The target was the plasmid stabilization system protein ParE.

Target sequence: MSNLAFELDDAAEAEFYDIIEYYKQFDKELSLDFVKEFDDAVQRLMKFPKAGHPYLHQTQRIFLNRFPYAIVYKLYRDELIVVFAIMHMRRKPDYWEKRLNP

Starting nanobody, numbered sequentially along its chain: QVQLVESGGGLVQAGGSLRLSCTASGYIEDIIIMAWYRQAPGKERELVAAILPSYVKFYADSVKGRFTISRDNTKNTVSLQMDSLKPEDTAVYYCNAQLYSDSGGGGSEFWGQGTQVTVSS

Predicted structure:
């Protein structure tokens, strides 16, 4: 079994809350659809951490299917994944850059 | 169709620790979010922490670094380890589960009856 650890940057966690609240104002079920798709994406990421698309600043990203968001992450020493952003596809490509250097 | 039973509340001095536990039973296969909420007298119920089936965890800013949520999928139990407790943490703590259905008819939400946590100064 993989001994891979996972962390969600505080700013990415805030983005998750904001996205949930955004969809909840329209339909609670839509917000849960997002949660399910995010959770499935994280599970796939943990199984195949190197399969993400190369992205800026030596990160990788994977896309959600039904929602216009990507998970921006970095794999450290094959031991730790840190998610730095849950990025809306219309945002500036590197708005999360400062999160890499805490 | 989901029952949630909390335990572990009580009275503790400031700086102390408590561990809350919540066990889910019934139709539990569709649970997508398990969470702890709290409500102090005269205040609105607020999210404390949540955990997904992937074990991704979320915390309110007021408890980060002090509280730890964990999940045991084999026992269908979620726990909240509360360290460095403050009088401000005094509240009734509620276990919450949200279910997800592929048919779009899901979104059922279930609550436990609550367990009192009292932190004396």
């Amino acid at each position: 079994m993989s001994n891979l650890a996972f962390e969600l940057d505080d700013a990415a966690e805030a983005e998750f809350y904001d996205i949930i609240e955004y969809y909840k104002q329209f339909d609670k079920e839509l917000s849960l659809d997002f949660v399910k798709e995010f959770d499935d994406a994280v599970q796939r990421l943990m199984k195949f951490p190197k399969a993400g698309h190369p992205y800026l600043h030596q990160t990788q990203r994977i896309f959600l299917n039904r929602f216009p968001y990507a998970i921006v992450y970095k794999l450290y020493r094959d031991e730790l994944i840190v998610v730095f952003a849950i990025m809306h596809m219309r945002r500036k490509p590197d708005y999360w850059e400062k999160r890499l250097n805490p | 169709q989901v029952q949630l039973v909390e335990s572990g509340g009580g009275l503790v001095q400031a700086g102390g620790s408590l561990r809350l536990s919540c066990t889910a039973s019934g139709y539990i296969e569709d649970i997508i979010i398990m969470a702890w909420y709290r409500q102090a007298p005269g205040k609105e119920r607020e999210l404390v922490a949540a955990i997904l089936p992937s074990y991704v965890k979320f915390y309110a800013d007021s408890v980060k670094g002090r509280f730890t949520i964990s999940r045991d999928n084999t026992k269908n139990t979620v726990s909240l380890q509360m360290d460095s407790l403050k009088p401000e943490d005094t509240a009734v703590y509620y276990c919450n589960a949200q279910l997800y259905s592929d048919s779009g008819g899901g979104g059922s939400e279930f609550w436990g009856q609550g367990t009192q946590v009292t932190v004396s100064s």

Every structure and binding outcome here came from computation, and nothing was measured.

## Mutant 1: G106R

With G106R installed, the nanobody was predicted to be an equivalent binder. Gly106 in its CDR3 had only grazed the target's Glu29, whereas arginine lay against that residue and formed salt bridges with both Glu29 and Asp33. Exposed charge pairs compete with water, which may explain why these brought no clear gain. The starting design remained the baseline.

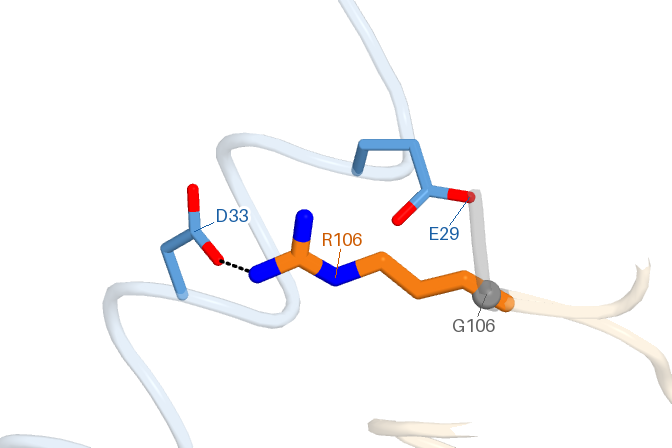
G106R beside target Glu29 and Asp33, with the old side chain in gray, the new one in orange and target residues in blue. Each close-up shows one of several predicted models, with close polar atoms joined by dashes; the text counts only contacts that most of the models share.

## Mutant 2: G105K

There was reason to expect that G105K made binding neither stronger nor weaker. This CDR3 position made only glancing contact with target Glu29, whether it held glycine or lysine. The added positive charge formed no salt bridge despite the nearby acid, and the mutation was not kept.

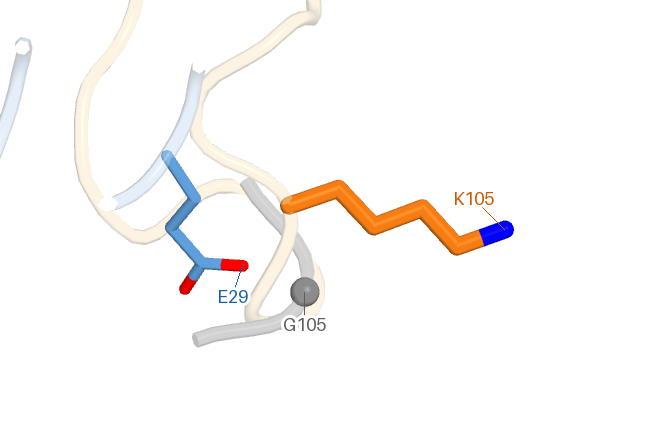
G105K shown with target Glu29.

## Mutant 3: S54T

Mutant S54T behaved in the model as a compromised binder. Ser54 in CDR2 had made backbone and side-chain hydrogen bonds with target Asp39 while resting against Val42 and Gln43. Threonine preserved that bonding and the Gln43 contact, but pressed on Asp39 instead of Val42. Its extra methyl group probably fitted this snug polar site less well, so serine stayed.

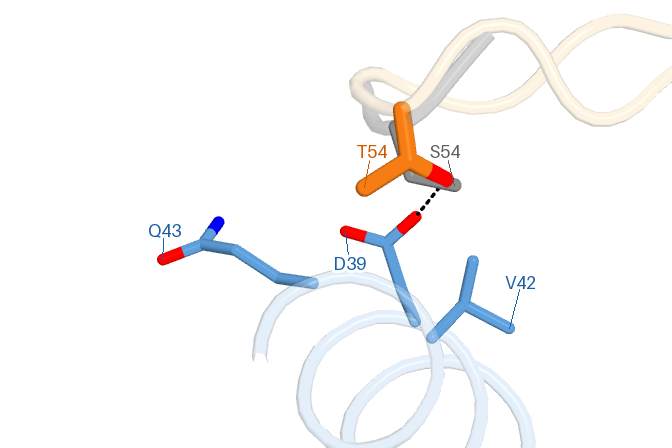
S54T with target Asp39, Val42 and Gln43.

## Mutant 4: I32N

For I32N, the computed verdict was a severely impaired binder. The nanobody's Ile32, in CDR1, had nestled against Val35 and Lys36 on a target helix. With asparagine, the complex could not be modelled reliably, leaving no new contacts to inspect. A polar amide was presumably a poor match for valine and the hydrocarbon stem of lysine. The baseline was unchanged.

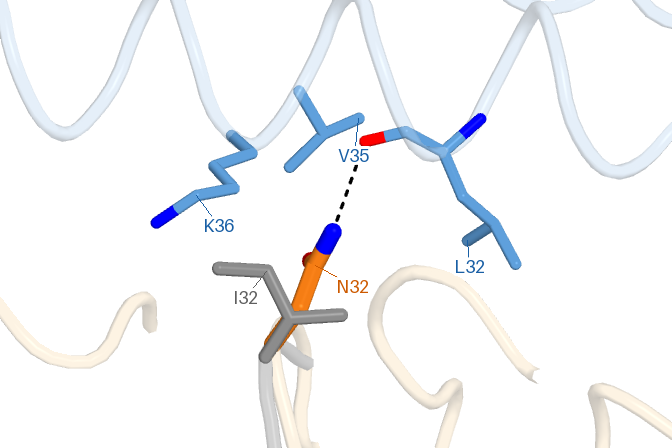
I32N near target Leu32, Val35 and Lys36.

## Mutant 5: L52G

When L52G was put into the binder, predicted affinity fell sharply. Leu52 in CDR2 had sat against the target's Val35, Phe38 and Asp39, and the glycine mutant had no dependable binding arrangement. Removing the side chain likely left a gap over this largely hydrophobic patch and may also have loosened the loop. Leucine was retained.

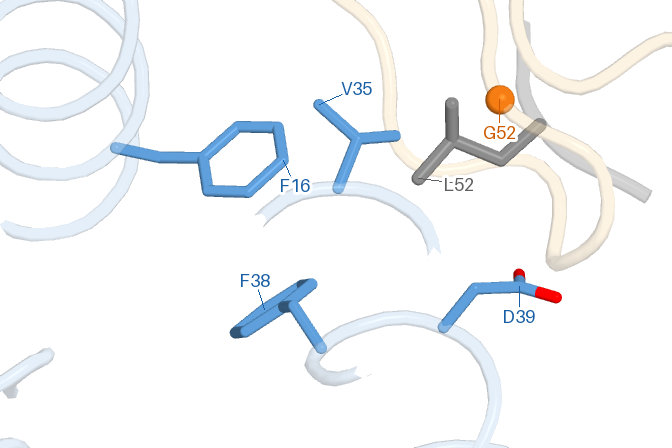
L52G with target Phe16, Val35, Phe38 and Asp39.

## Mutant 6: Y55Q, Y100L and S101R

With Y55Q, Y100L and S101R installed, the nanobody was predicted to be a superior binder. Position 55 in CDR2 had no consistent target contact before or after. In CDR3, Leu100 preserved the packing that Tyr100 had made with target Leu32 and Lys36, but gave up the tyrosine's contact and hydrogen bond with Asp33. Arg101 formed a salt bridge to that same aspartate, where Ser101 had lacked a steady partner, although it also approached the like-charged target Arg66.

One plausible reading was a division of labor, with leucine covering the nonpolar surface and arginine pairing with the acid. Because the mutations arrived together, none could be credited alone. All three were carried into the new baseline.

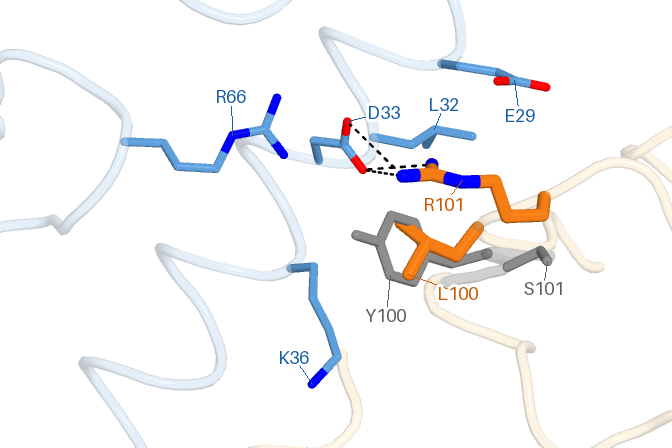
Y100L and S101R with target Glu29, Leu32, Asp33, Lys36 and Arg66.

## Mutant 7: I32E, S54A and Y59E

There was reason to expect that I32E, S54A and Y59E together made binding much weaker. In the baseline, the binder's Ile32 leaned on target Lys36, its Ser54 hydrogen-bonded to target Asp39 and met Gln43, and its Tyr59 brushed target Glu13. The mutant could not be placed on ParE with confidence. A charge at a hydrophobic position and the loss of the serine hydroxyl were both plausible causes, but this combination could not separate them. It was discarded.

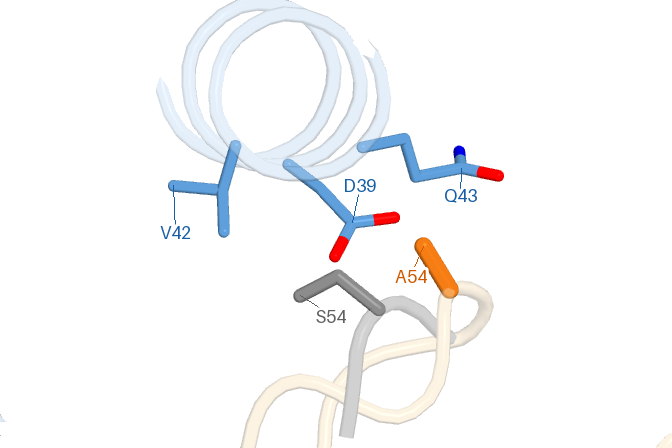
S54A with target Asp39, Val42 and Gln43.

## Mutant 8: P53G

Mutant P53G behaved as a poorer binder in the prediction. Pro53 in CDR2 had rested on target Asp39, which glycine scarcely reached, and the neighboring Ser54 lost its contact with target Gln43. A new hydrogen bond from binder Gln98 to target Lys28 did not make up the difference. The rigid proline ring probably helped shape the loop as well as supplying contact, and it was kept.

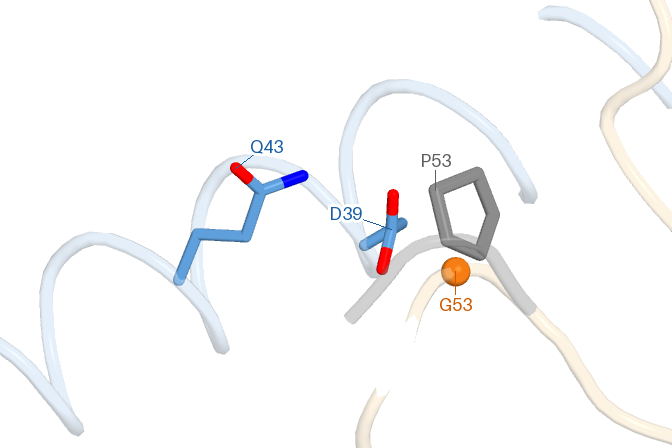
P53G beside target Asp39 and Gln43.

## Mutant 9: F58M

The predicted verdict on F58M was an equivalent binder. Phe58 in CDR2 had spread across target Leu8, Glu13, Phe16 and Tyr17. Methionine held on to only Glu13 and Phe16, while binder Leu52 picked up a contact with target Phe16. A flexible hydrophobic chain seemed an adequate substitute for the ring, but the baseline stayed as it was.

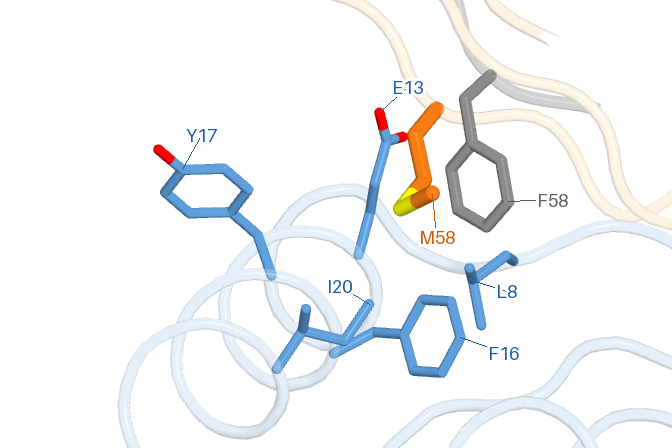
F58M with target Leu8, Glu13, Phe16, Tyr17 and Ile20.

## Mutant 10: L99V, G104P and G106D

When L99V, G104P and G106D went into CDR3, modelled affinity held. Val99 skimmed target Leu32 just as Leu99 had, and binder positions 104 and 106 made no lasting target contact in either form. These residues probably lay too far toward the margin for the new chemistry to matter. None of the mutations was adopted.

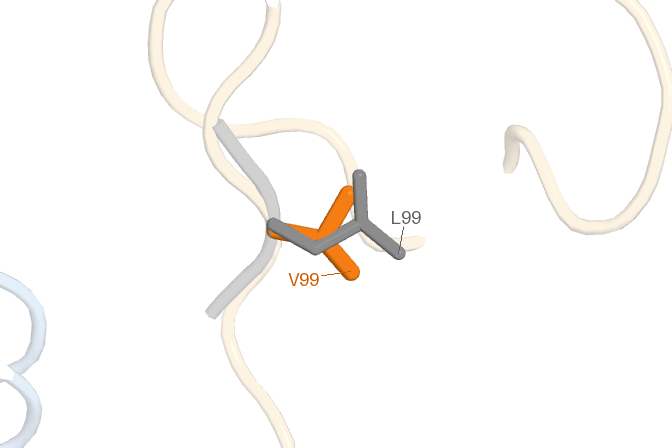
L99V, with no target residue near enough to be drawn.

## Mutant 11: F58L

Carrying F58L, the nanobody was expected to bind about as well as the baseline. Like methionine, leucine maintained contact with target Glu13 and Phe16 while letting go of Leu8 and Tyr17. This strengthened the inference that hydrophobic bulk reaching Phe16 mattered more than aromaticity. Phe58 remained in the baseline.

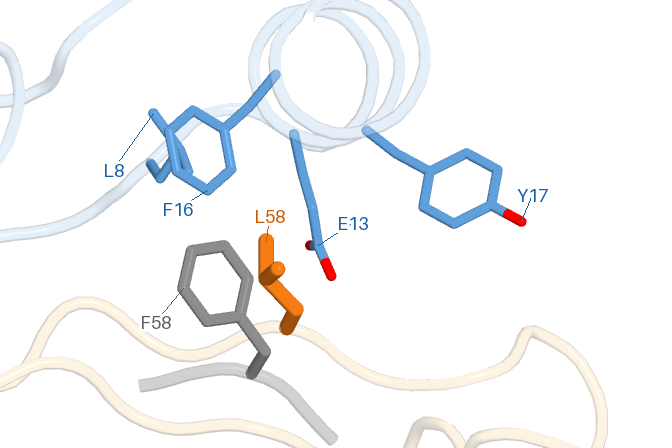
F58L with target Leu8, Glu13, Phe16 and Tyr17.

## Mutant 12: F58A

There were grounds to expect that F58A weakened binding. Alanine touched only target Glu13, losing Phe16 as well as Leu8 and Tyr17, and binder Leu52 shifted its packing from target Phe38 to Phe16. Set beside the tolerated methionine and leucine, this suggested that position 58 needed enough length to reach Phe16 itself. The mutation was dropped.

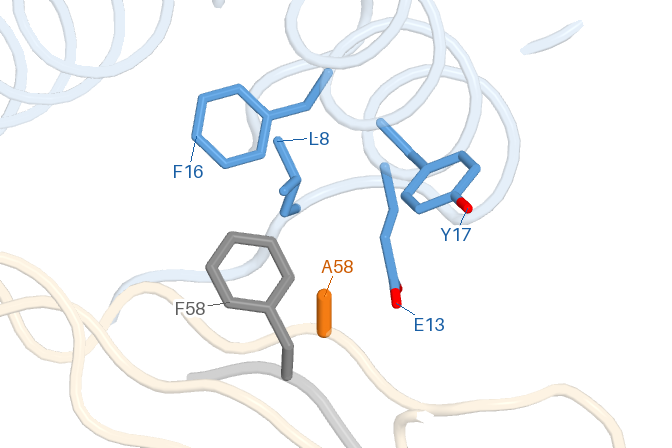
F58A with target Leu8, Glu13, Phe16 and Tyr17.

## Mutant 13: L52K, L99W and R101N

The mutant combining L52K, L99W and R101N behaved in the model as a badly compromised binder. Beforehand, binder Leu52 had covered target Val35, Phe38 and Asp39, binder Leu99 had lightly touched target Leu32, and binder Arg101 had paired with target Asp33. Afterward, no trustworthy complex emerged. Burying a lysine at position 52 was a likely cost, though the bulky tryptophan or the removal of the salt bridge could also have contributed. The baseline stood.

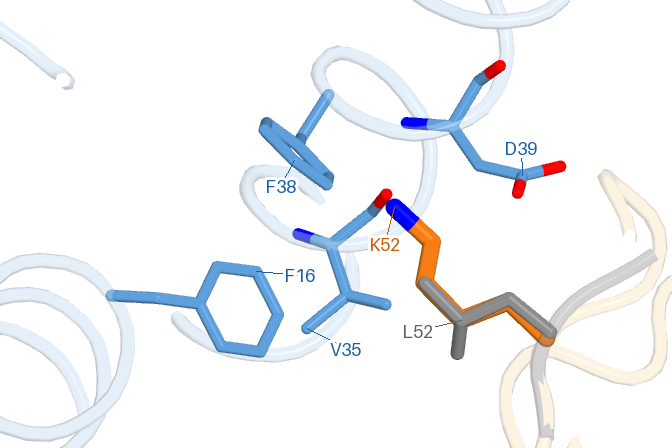
L52K, laid onto the earlier design's pose, with target Phe16, Val35, Phe38 and Asp39.

## Mutant 14: I32A

For I32A, the modelled verdict was an impaired binder. The nanobody's Ile32 had lain against target Lys36, whereas alanine managed only a faint contact with Val35. The penalty was milder than asparagine's had been on the starting design, suggesting that shrinking this side chain cost packing and that making it polar cost more. Isoleucine stayed.

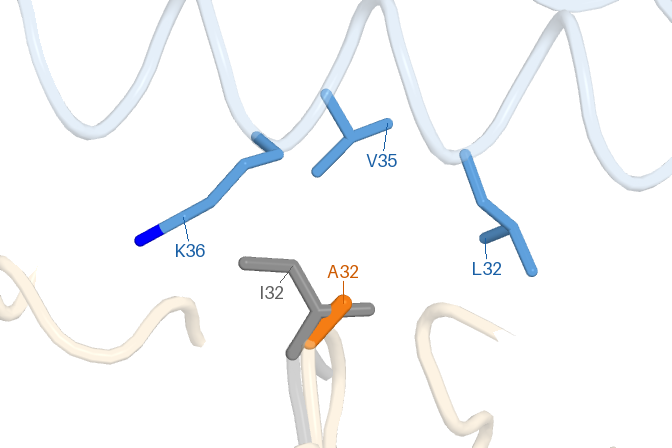
I32A near target Leu32, Val35 and Lys36.

## Mutant 15: Y59E

When Y59E was introduced alone, predicted affinity held. Tyr59 in CDR2 had barely reached target Glu13, and glutamate found no steady partner, so little was lost. This pointed to I32E, S54A or both as the likelier source of the large drop in mutant 7. Y59E was not carried forward.

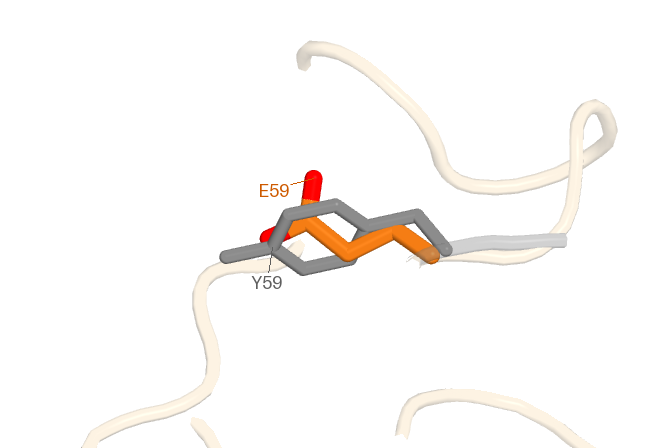
Y59E, with no target residue close enough to be shown.

## Mutant 16: L52Y

With L52Y installed, the nanobody was predicted to be a far inferior binder. Leucine's fit against target Val35, Phe38 and Asp39 gave way to a complex too uncertain to interpret. Tyrosine's large ring and polar hydroxyl may not have been accommodated. Taken with the glycine and lysine mutants, this suggested a site suited to a medium-sized aliphatic side chain, and Leu52 was kept.

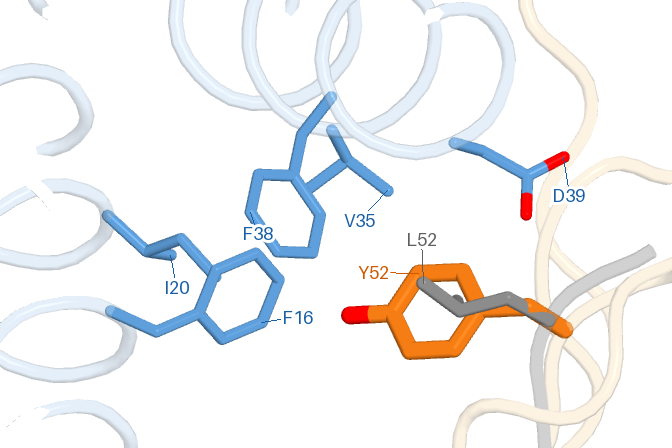
L52Y with target Phe16, Ile20, Val35, Phe38 and Asp39.

## Mutant 17: S108N

There was reason to expect that S108N made binding stronger. Ser108 in CDR3 had only brushed target Lys28, while asparagine settled against Lys28 and Leu32 and hydrogen-bonded to Glu29. Elsewhere, binder Gln98 gained a hydrogen bond to target Lys28, and binder Asp102 gained a backbone hydrogen bond to target Glu29. The longer polar side chain apparently reached the helix and may have steadied the surrounding loop. This mutant became the baseline.

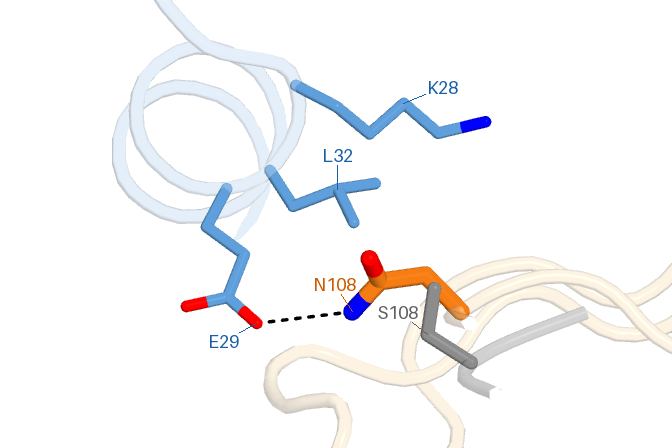
S108N with target Lys28, Glu29 and Leu32.

## Mutant 18: V56G

Mutant V56G behaved in the prediction as a greatly weakened binder. Val56 in CDR2 had fitted against target Phe6, on a strand, and Val42, on a helix. Glycine kept only a trace of the Phe6 contact. Binder Leu47 now met target Tyr17, and binder Tyr59 and Lys64 engaged target Glu13 through a backbone hydrogen bond and a salt bridge, respectively. These gains apparently could not replace the lost hydrophobic packing, and valine was retained.

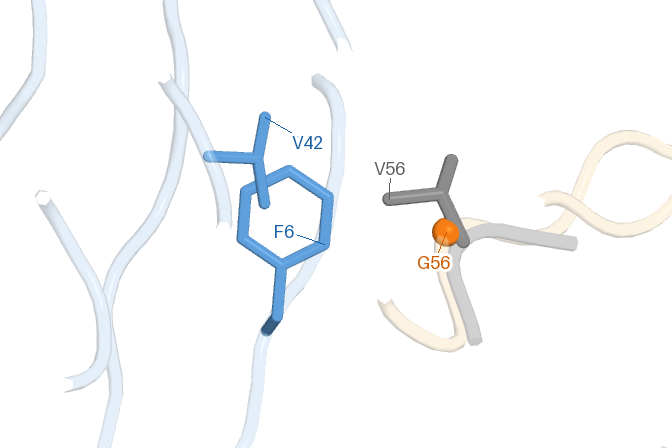
V56G with target Phe6 and Val42.

## What the predictions favored

The best design was mutant 17, which carried Y55Q, Y100L, S101R and S108N and was predicted to bind far better than the starting nanobody.

Final sequence: QVQLVESGGGLVQAGGSLRLSCTASGYIEDIIIMAWYRQAPGKERELVAAILPSQVKFYADSVKGRFTISRDNTKNTVSLQMDSLKPEDTAVYYCNAQLLRDSGGGGNEFWGQGTQVTVSS

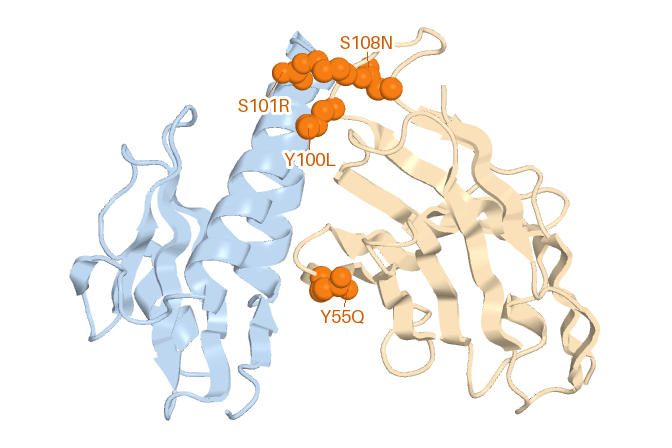
The whole final complex, with the target in pale blue, the binder in pale orange and side chains that differ from the start as orange spheres.

The predictions favored a binder with closely fitted hydrophobic side chains: Ile32 against target Val35 and Lys36, Leu52 against target Val35 and Phe38, and Val56 against target Phe6 and Val42. Binder position 58 was more forgiving, with phenylalanine, methionine and leucine all reaching target Phe16. Around target Asp39, they preferred the binder's rigid Pro53 and its small, hydrogen-bonding Ser54.

The predicted gains accompanied new CDR3 contacts along the target helix from Lys28 to Lys36. Asn108 helped as a single mutation, adding packing and a hydrogen bond to target Glu29. Nonpolar Leu100 and positive Arg101, which finally paired with target Glu29 and Asp33, were favored as part of a set with Gln55.

Adding charge at binder positions 59, 105 or 106 offered no predicted advantage. The changes to avoid were glycine at 52, 53 or 56, alanine at 32 or 58, threonine at 54, tyrosine at 52, asparagine at 32 and, probably, a charged side chain at either 32 or 52.